# Mutating a nanobody against ComG operon protein 5

Target, ComG operon protein 5 from Planococcus: MLSLSMFFIVFGTLLPTFQYTQQAMHLKKEKMVAFETMHEGAKQIASGTVSGQRTVDGTLYRWEFSGDLCVSYENYRGEHETVCLN

Starting nanobody: QVQLQESGGGLVQPGGSLRLSCAASGLISDVNSTSWYRQAPGKERELVATTRSISGSTQYADSVKGRFTISRDNAKNTVSLQMNSLKPEDTAVYYCNLKEFVGLSLESYWGQGTQVTVSS

Predicted structure:
């Protein structure tokens, strides 16, 4: 009976929590790369470049300066993400 | 405007195989990715597989890893989904999705869907 209860706790709570954490870490890594891309774009603005892109780990990050400096990408789950320097 | 035409759906027994195809036509300038989604009755549409245009990298939902393979033929503007070891839970309408950048916007185009039914 105690073994069944621990089994349900593991498959009911701990495994989903671990999977959620791994997904969150992947999304956070992609957002960090977006900020790195923004930093690289900022260096190029001084030389007159107003847009660019780069690919990191198979994901394309596109940046554009049009009043604000923004980076857009499709995250690993297929969702459109945009981050802007404020 | 991009137009997508899907084919290859049908009825198949458990353990069987199907190959879906998605042909893209129209003006295609900046494709970021092509994906397969599916929607079972009473469920939300879920991502099944993605291939990224520039890197060629692929990603799969955990439920289909090792059974499904996405591939691209750039010469024909065609993306295929090879589905092996099909299970009843794979029964759904399968949609092709193409995403392209227009500036910073990621625009989506959808096919009409093709039915896949896995039953004994």
């Amino acid at each position: 009976m105690l073994s069944l209860s621990m089994f349900f706790i593991v498959f009911g709570t701990l495994l989903p929590t671990f999977q959620y954490t791994q997904q969150a870490m992947h999304l956070k890594k992609e957002k960090m790369v977006a900020f790195e891309t923004m930093h690289e774009g900022a260096k190029q603005i001084a030389s007159g470049t107003v847009s660019g892109q780069r690919t990191v780990d198979g994901t394309l990050y596109r940046w554009e300066f049009s009043g604000d400096l923004c980076v857009s990408y499709e995250n690993y789950r297929g969702e459109h993400e945009t981050v802007c320097l404020n | 405007q991009v137009q997508l035409q899907e084919s290859g759906g049908g009825l198949v027994q458990p353990g069987g195989s199907l190959r879906l195809s998605c042909a893209a036509s129209g003006l295609i300038s900046d494709v970021n990715s092509t994906s397969w989604y599916r929607q079972a009755p009473g469920k939300e549409r879920e991502l099944v597989a993605t291939t990224r245009s520039i890197s060629g990298s692929t990603q799969y939902a955990d439920s289909v890893k090792g059974r499904f393979t996405i591939s691209r033929d750039n010469a024909k503007n065609t993306v295929s989904l090879q589905m092996n070891s099909l299970k009843p839970e794979d029964t759904a309408v399968y949609y092709c999705n193409l995403k392209e950048f227009v500036g910073l916007s990621l625009e989506s185009y959808w096919g009409q869907g093709t039915q896949v039914t896995v039953s004994s």

The site is mostly beta strand, with both chains numbered sequentially rather than by an antibody scheme. The binder's CDR1 reaches target Arg62 and Glu74, its CDR2 lies near Gly58 and Tyr76, and its CDR3 spreads from Leu60 to His80.

All structures and binding changes here are computed by a prediction model, not measured. Each design is compared with the parent sequence, meaning the best so far, and its mutations carry forward only if it does better.

## Design 1: N32D + L106F

The complex with N32D + L106F is likely far looser than with the parent sequence. Binder Asn32 hydrogen-bonds to target Glu74, and Leu106 rests against Glu74 and His80, but the mutant cannot be placed reliably. Aspartate may repel Glu74, though either mutation could be responsible.

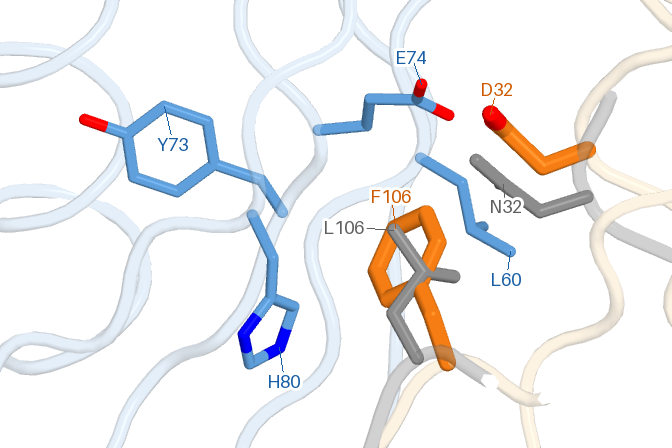
N32D and L106F near target Tyr73, Glu74 and His80, with old side chains gray, new ones orange and target residues blue. Here and below, any dashes link polar atoms that lie close in one sampled model; the text goes by what most predictions agree on, which may be fewer bonds.

## Design 2: S33T + S55D

S33T + S55D on the binder: predicted binding goes up, and this becomes the parent sequence. Thr33 keeps serine's hydrogen bond to target Glu74 and adds packing, plausibly through its extra methyl. Asp55 loses serine's backbone hydrogen bond to target Gly58 and only grazes it. Binder Arg52 shifts from target Glu74 and Asn75 onto Gly58. Neither mutation can take sole credit.

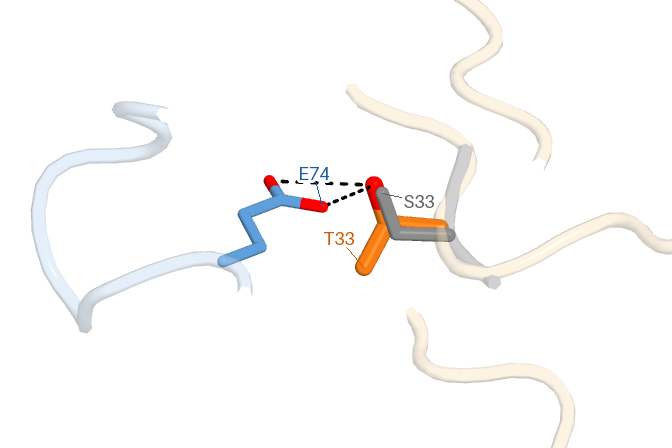
S33T beside target Glu74.

## Design 3: D30R + Q59R

After D30R + Q59R, the binder is predicted to hold on far more loosely than the parent sequence, with no dependable pose. Binder Asp30 normally forms a salt bridge with target Arg62, and Gln59 hydrogen-bonds to the backbone of target Tyr76. The new arginines might be repelled by target Arg62 and Arg77.

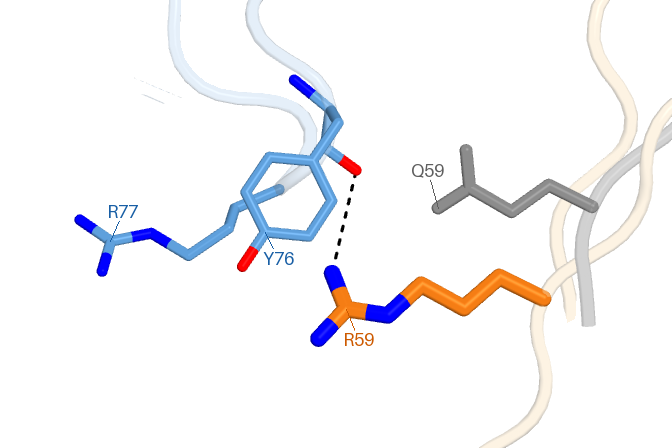
Q59R near target Tyr76 and Arg77.

## Design 4: T33L + D55E + F101W

With T33L + D55E + F101W, modelled binding comes out much weaker, and the pose is uncertain. Leucine cannot make binder Thr33's hydrogen bond to target Glu74. Glu55 lengthens a side chain that hardly meets the target, and Trp101 enlarges the ring lying on target Leu60, Arg62 and Ser72. This design cannot separate their effects.

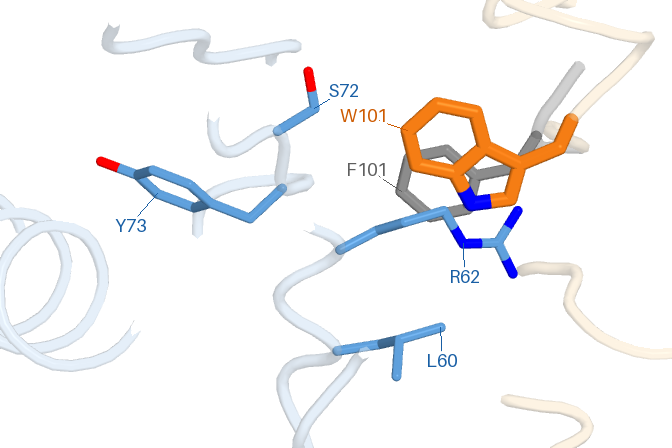
F101W laid onto the parent's pose, near target Leu60, Arg62 and Ser72.

## Design 5: T33S + L104I

The complex bearing T33S + L104I is likely looser than with the parent sequence. Binder Ser33 still hydrogen-bonds to target Glu74 but no longer packs there. Ile104 keeps most of leucine's contacts, yet loses target Cys70 and a backbone hydrogen bond to His80. Branching nearer the backbone may fit less well, although both mutations remove contacts.

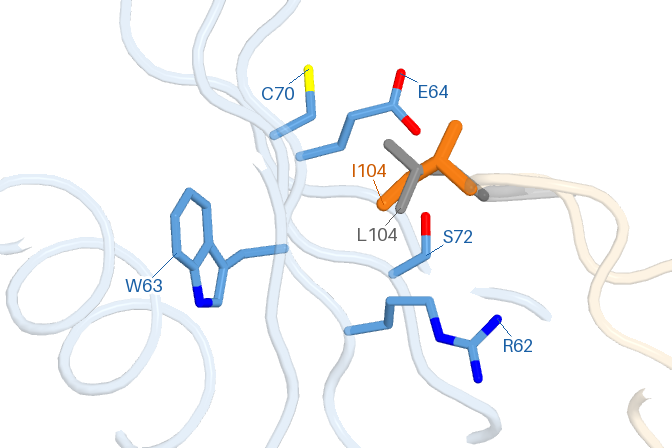
L104I among target Arg62, Trp63, Glu64, Cys70 and Ser72.

## Design 6: D30N + S105W

D30N + S105W: predicted binding drops sharply, leaving no trustworthy pose. Asparagine lacks the charge behind binder Asp30's salt bridge to target Arg62. Tryptophan adds considerable bulk where Ser105 just brushes target His80. Either could account for the loss.

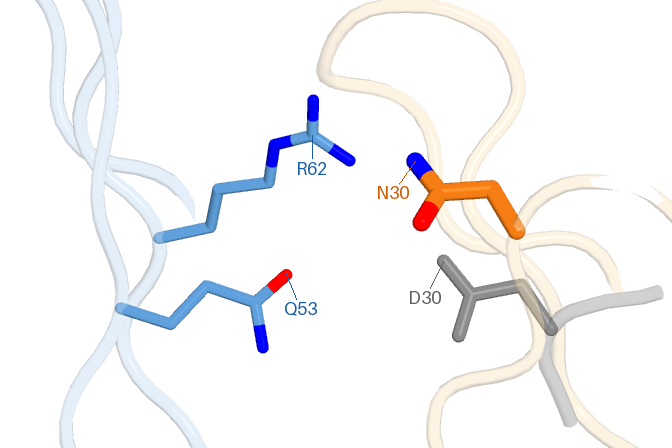
D30N near target Gln53 and Arg62.

## Design 7: N32Y

After N32Y, the expected grip is far looser than the parent's, and the model finds no convincing placement. This single mutation shows that binder position 32 is sensitive. A tyrosine ring is probably too large to reproduce asparagine's hydrogen bond to target Glu74.

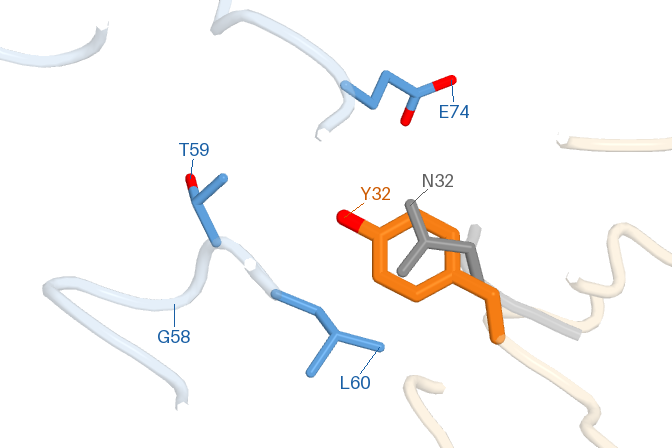
N32Y near target Gly58, Thr59, Leu60 and Glu74.

## Design 8: S57R

With S57R, predicted binding comes out much weaker. Binder Ser57 only skims target Gly58, whereas arginine hydrogen-bonds to the backbone of target Asp57. However, binder Gln59 loses its bond to target Tyr76, and Lys99 stops packing on target Glu74. The new contact seems to cost established ones.

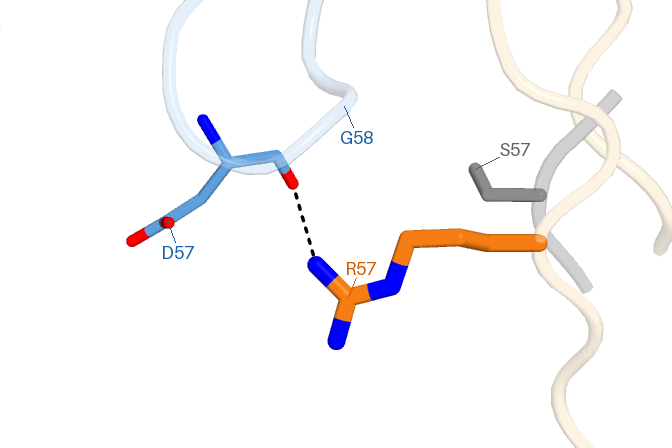
S57R beside target Asp57 and Gly58.

## Design 9: T33N

The T33N complex is likely much looser than the parent's, and its geometry is unresolved. Asparagine can donate hydrogen bonds, but polarity alone apparently isn't enough. Serine and threonine at binder position 33 both present a hydroxyl close to the backbone, which may be the reach that target Glu74 requires.

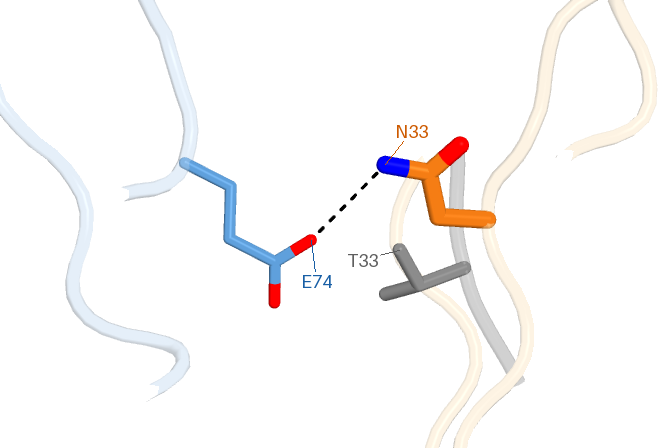
T33N next to target Glu74.

## Design 10: D55Q + F101S + L106S

D55Q + F101S + L106S: computed binding falls steeply, without a credible pose. The serines remove the bulk that binder Phe101 lays on target Leu60, Arg62 and Ser72, and that Leu106 lays on Glu74 and His80. Lost packing is a reasonable explanation, though Gln55 may contribute.

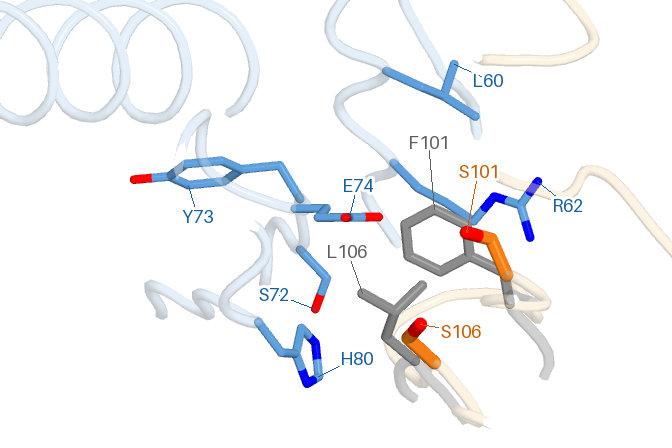
F101S and L106S laid onto the parent's pose, near target Leu60, Arg62, Glu74 and His80.

## Design 11: S105G

After S105G, the binder is expected to hold on far more loosely, and it has no well-defined pose. Binder Ser105 scarcely meets target His80, so contacts don't explain this. Glycine may make the backbone too flexible between the packing residues Leu104 and Leu106.

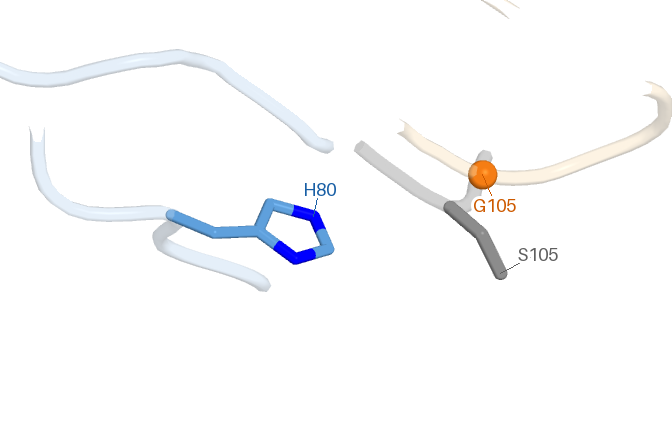
S105G laid onto the parent's pose, beside target His80.

## Design 12: S57E

With S57E, modelled binding comes out weaker. Glutamate trades serine's faint touch on target Gly58 for no lasting contact. Binder Arg52 gains a hydrogen bond to target Thr59, but Lys99 again loses its packing on target Glu74. Since both charges fare poorly at binder position 57, length may be the shared problem.

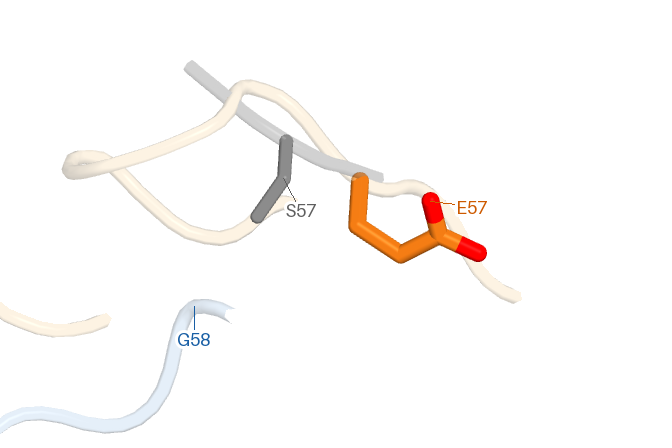
S57E near target Gly58.

## Design 13: N32L + R52T + G103Y

The complex bearing N32L + R52T + G103Y is likely far looser, with no reliable arrangement. Leucine removes the amide that bonds to target Glu74, and threonine shortens the side chain resting on target Gly58. Tyrosine may crowd the spot where binder Gly103's backbone bonds to target Arg62. Their shares of the loss are unknown.

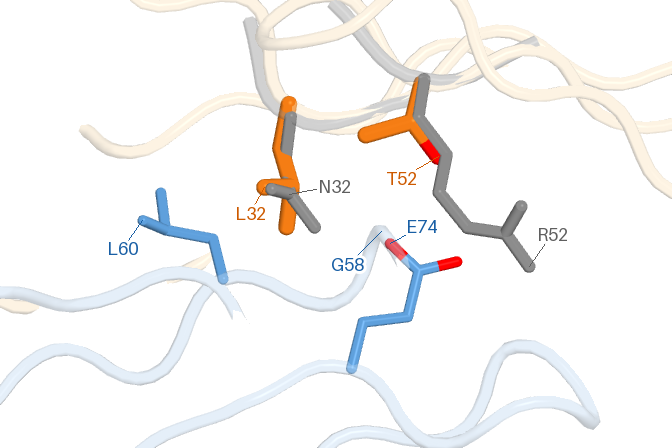
N32L and R52T laid onto the parent's pose, near target Gly58, Leu60 and Glu74.

## Design 14: T33R

T33R: predicted binding is far down, and the binder cannot be placed with confidence. Arginine offers a charge complementary to target Glu74, but presumably overshoots where threonine bonds and packs. That fits the poor showings of asparagine and, in combination, leucine.

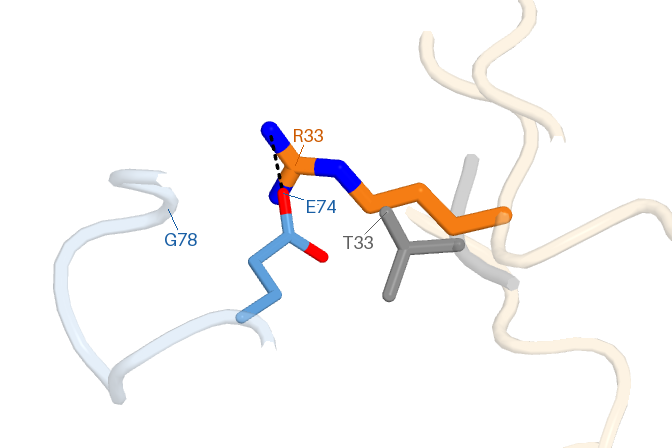
T33R near target Glu74 and Gly78.

## Design 15: F101W

After F101W, the binder is predicted to hold on more tightly, making this the new parent sequence. Tryptophan lies on the same target residues as phenylalanine: Leu60, Arg62 and Ser72. Its broader ring probably covers them better, outweighing the loss of binder Gly103's backbone bond to Arg62. Design 4's drop therefore points to T33L, D55E or the combination.

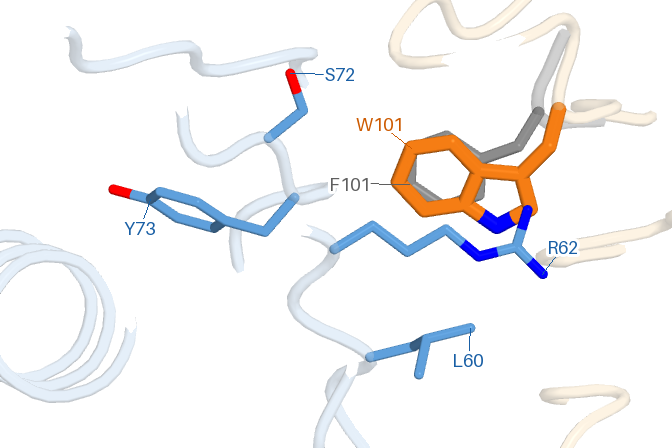
F101W against target Leu60, Arg62, Ser72 and Tyr73.

## Design 16: I54A + S105D + L106F

With I54A + S105D + L106F, computed binding comes out stronger, and all three mutations carry forward. Binder Phe106 keeps leucine's contacts with target Glu74 and His80 and adds Tyr73. Asp105 packs on His80, which serine only brushed. Ala54, like isoleucine, makes glancing contacts, while binder Lys99 loses a backbone bond to target Gly78.

The added packing plausibly helps, but no mutation is isolated. Phe106 is evidently tolerated here, which casts suspicion on N32D in design 1.

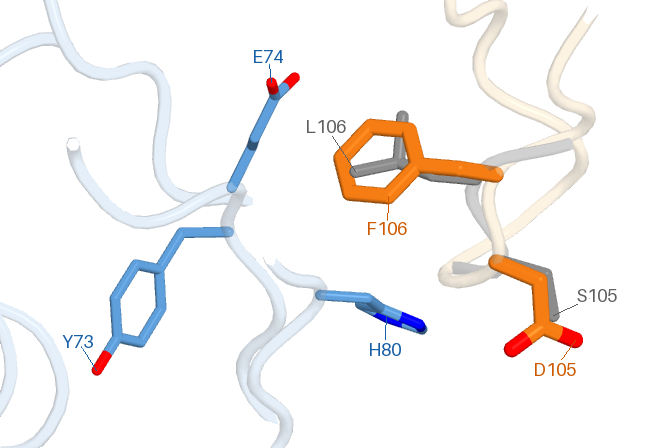
L106F and S105D near target Tyr73, Glu74 and His80.

## Design 17: R52N

The R52N complex is likely much looser than the parent's. Binder Arg52 lies against target Gly58, whereas asparagine only grazes Thr55, Gly58 and Leu60. Binder Gln59 also stops packing on target Tyr76, suggesting that arginine's long side chain helps seat CDR2.

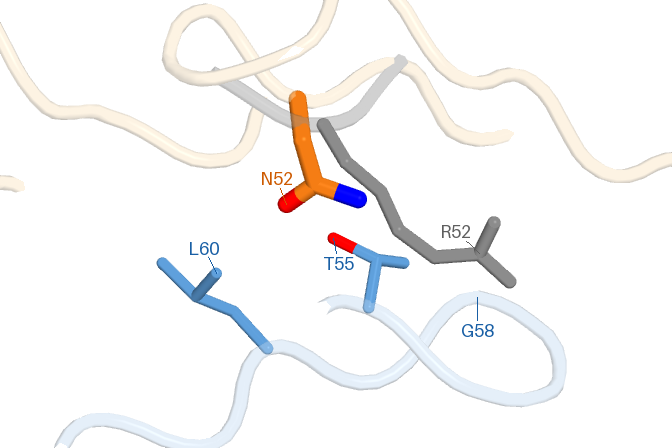
R52N near target Thr55, Gly58 and Leu60, with the parent laid onto the new pose.

## Design 18: L104R + D105Y + F106K

L104R + D105Y + F106K: predicted binding plunges, and no dependable pose emerges. Binder Leu104, nestled among target residues including Trp63 and Cys70, and Phe106, lying on Tyr73, both become flexible, charged residues that are costly to bury. That may explain it, though tyrosine could also disturb Asp105's fit against target His80.

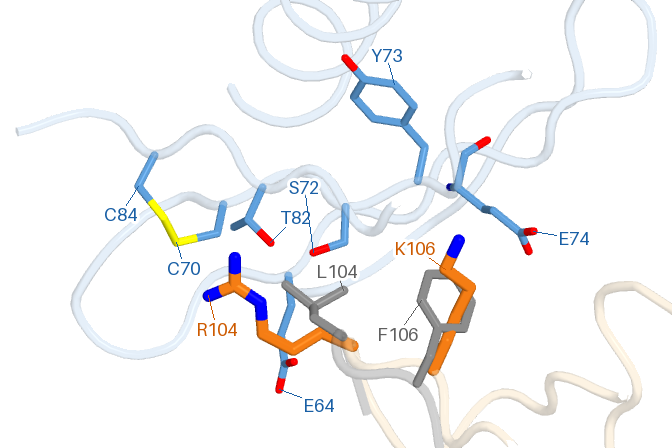
L104R and F106K laid onto the parent's pose, near target Glu64, Cys70, Ser72, Tyr73 and Glu74.

## Design 19: W101Q + D105S + F106Y

After W101Q + D105S + F106Y, the modelled hold is far looser and the pose uncertain. Glutamine removes the ring covering target Leu60 and Arg62, serine restores a residue that barely reached target His80, and tyrosine adds a hydroxyl near target Tyr73. Losing Trp101 is a plausible cause, but is not tested alone.

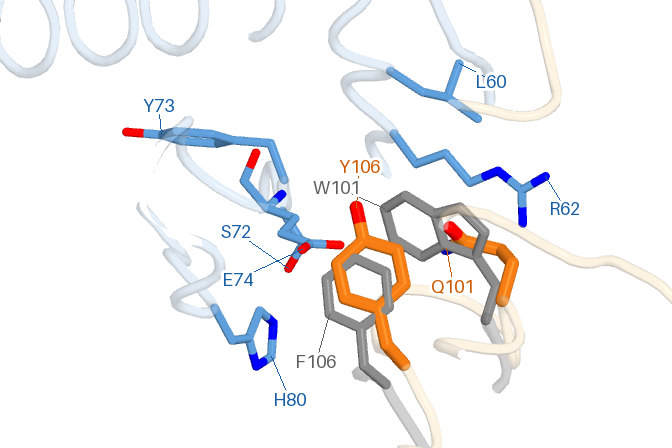
W101Q and F106Y laid onto the parent's pose, near target Leu60, Arg62, Tyr73 and His80.

## The resulting binder

Design 16 is the best overall, carrying S33T + I54A + S55D + F101W + S105D + L106F. It is predicted to bind far better than the starting nanobody, with a confidently modelled interface.

Final sequence: QVQLQESGGGLVQPGGSLRLSCAASGLISDVNTTSWYRQAPGKERELVATTRSADGSTQYADSVKGRFTISRDNAKNTVSLQMNSLKPEDTAVYYCNLKEWVGLDFESYWGQGTQVTVSS

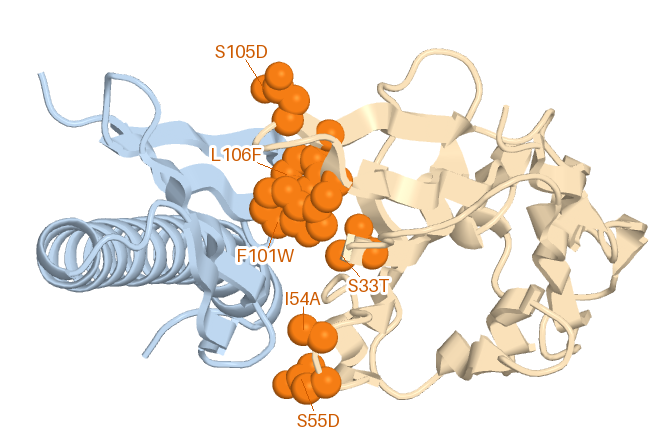
The whole final complex, with the target pale blue, the binder pale orange and side chains that differ from the start as orange spheres.

## What this target wants

The predictions favor hydrophobic CDR3 side chains across the target's strands. Binder position 101 suits a large aromatic over target Leu60, Arg62 and Ser72, with tryptophan ahead of phenylalanine. The best design also keeps Leu104 against target Trp63 and Cys70, and sets Asp105 and Phe106 around target His80, though these preferences rest on combined mutations.

Around target Glu74, the models favor precisely sized polar partners: binder Asn32, a short hydroxyl side chain at 33, and the salt bridge from Lys99, which is never varied. At the edges they retain binder Asp30 opposite target Arg62, Arg52 on Gly58, Gln59 on Tyr76 and framework Leu47 on Arg77.

The predictions argue against bulk at binder positions 32 and 33, shortening Arg52, long charged side chains at 57, glycine at 105 and, less directly, replacing CDR3's hydrophobic residues with polar ones.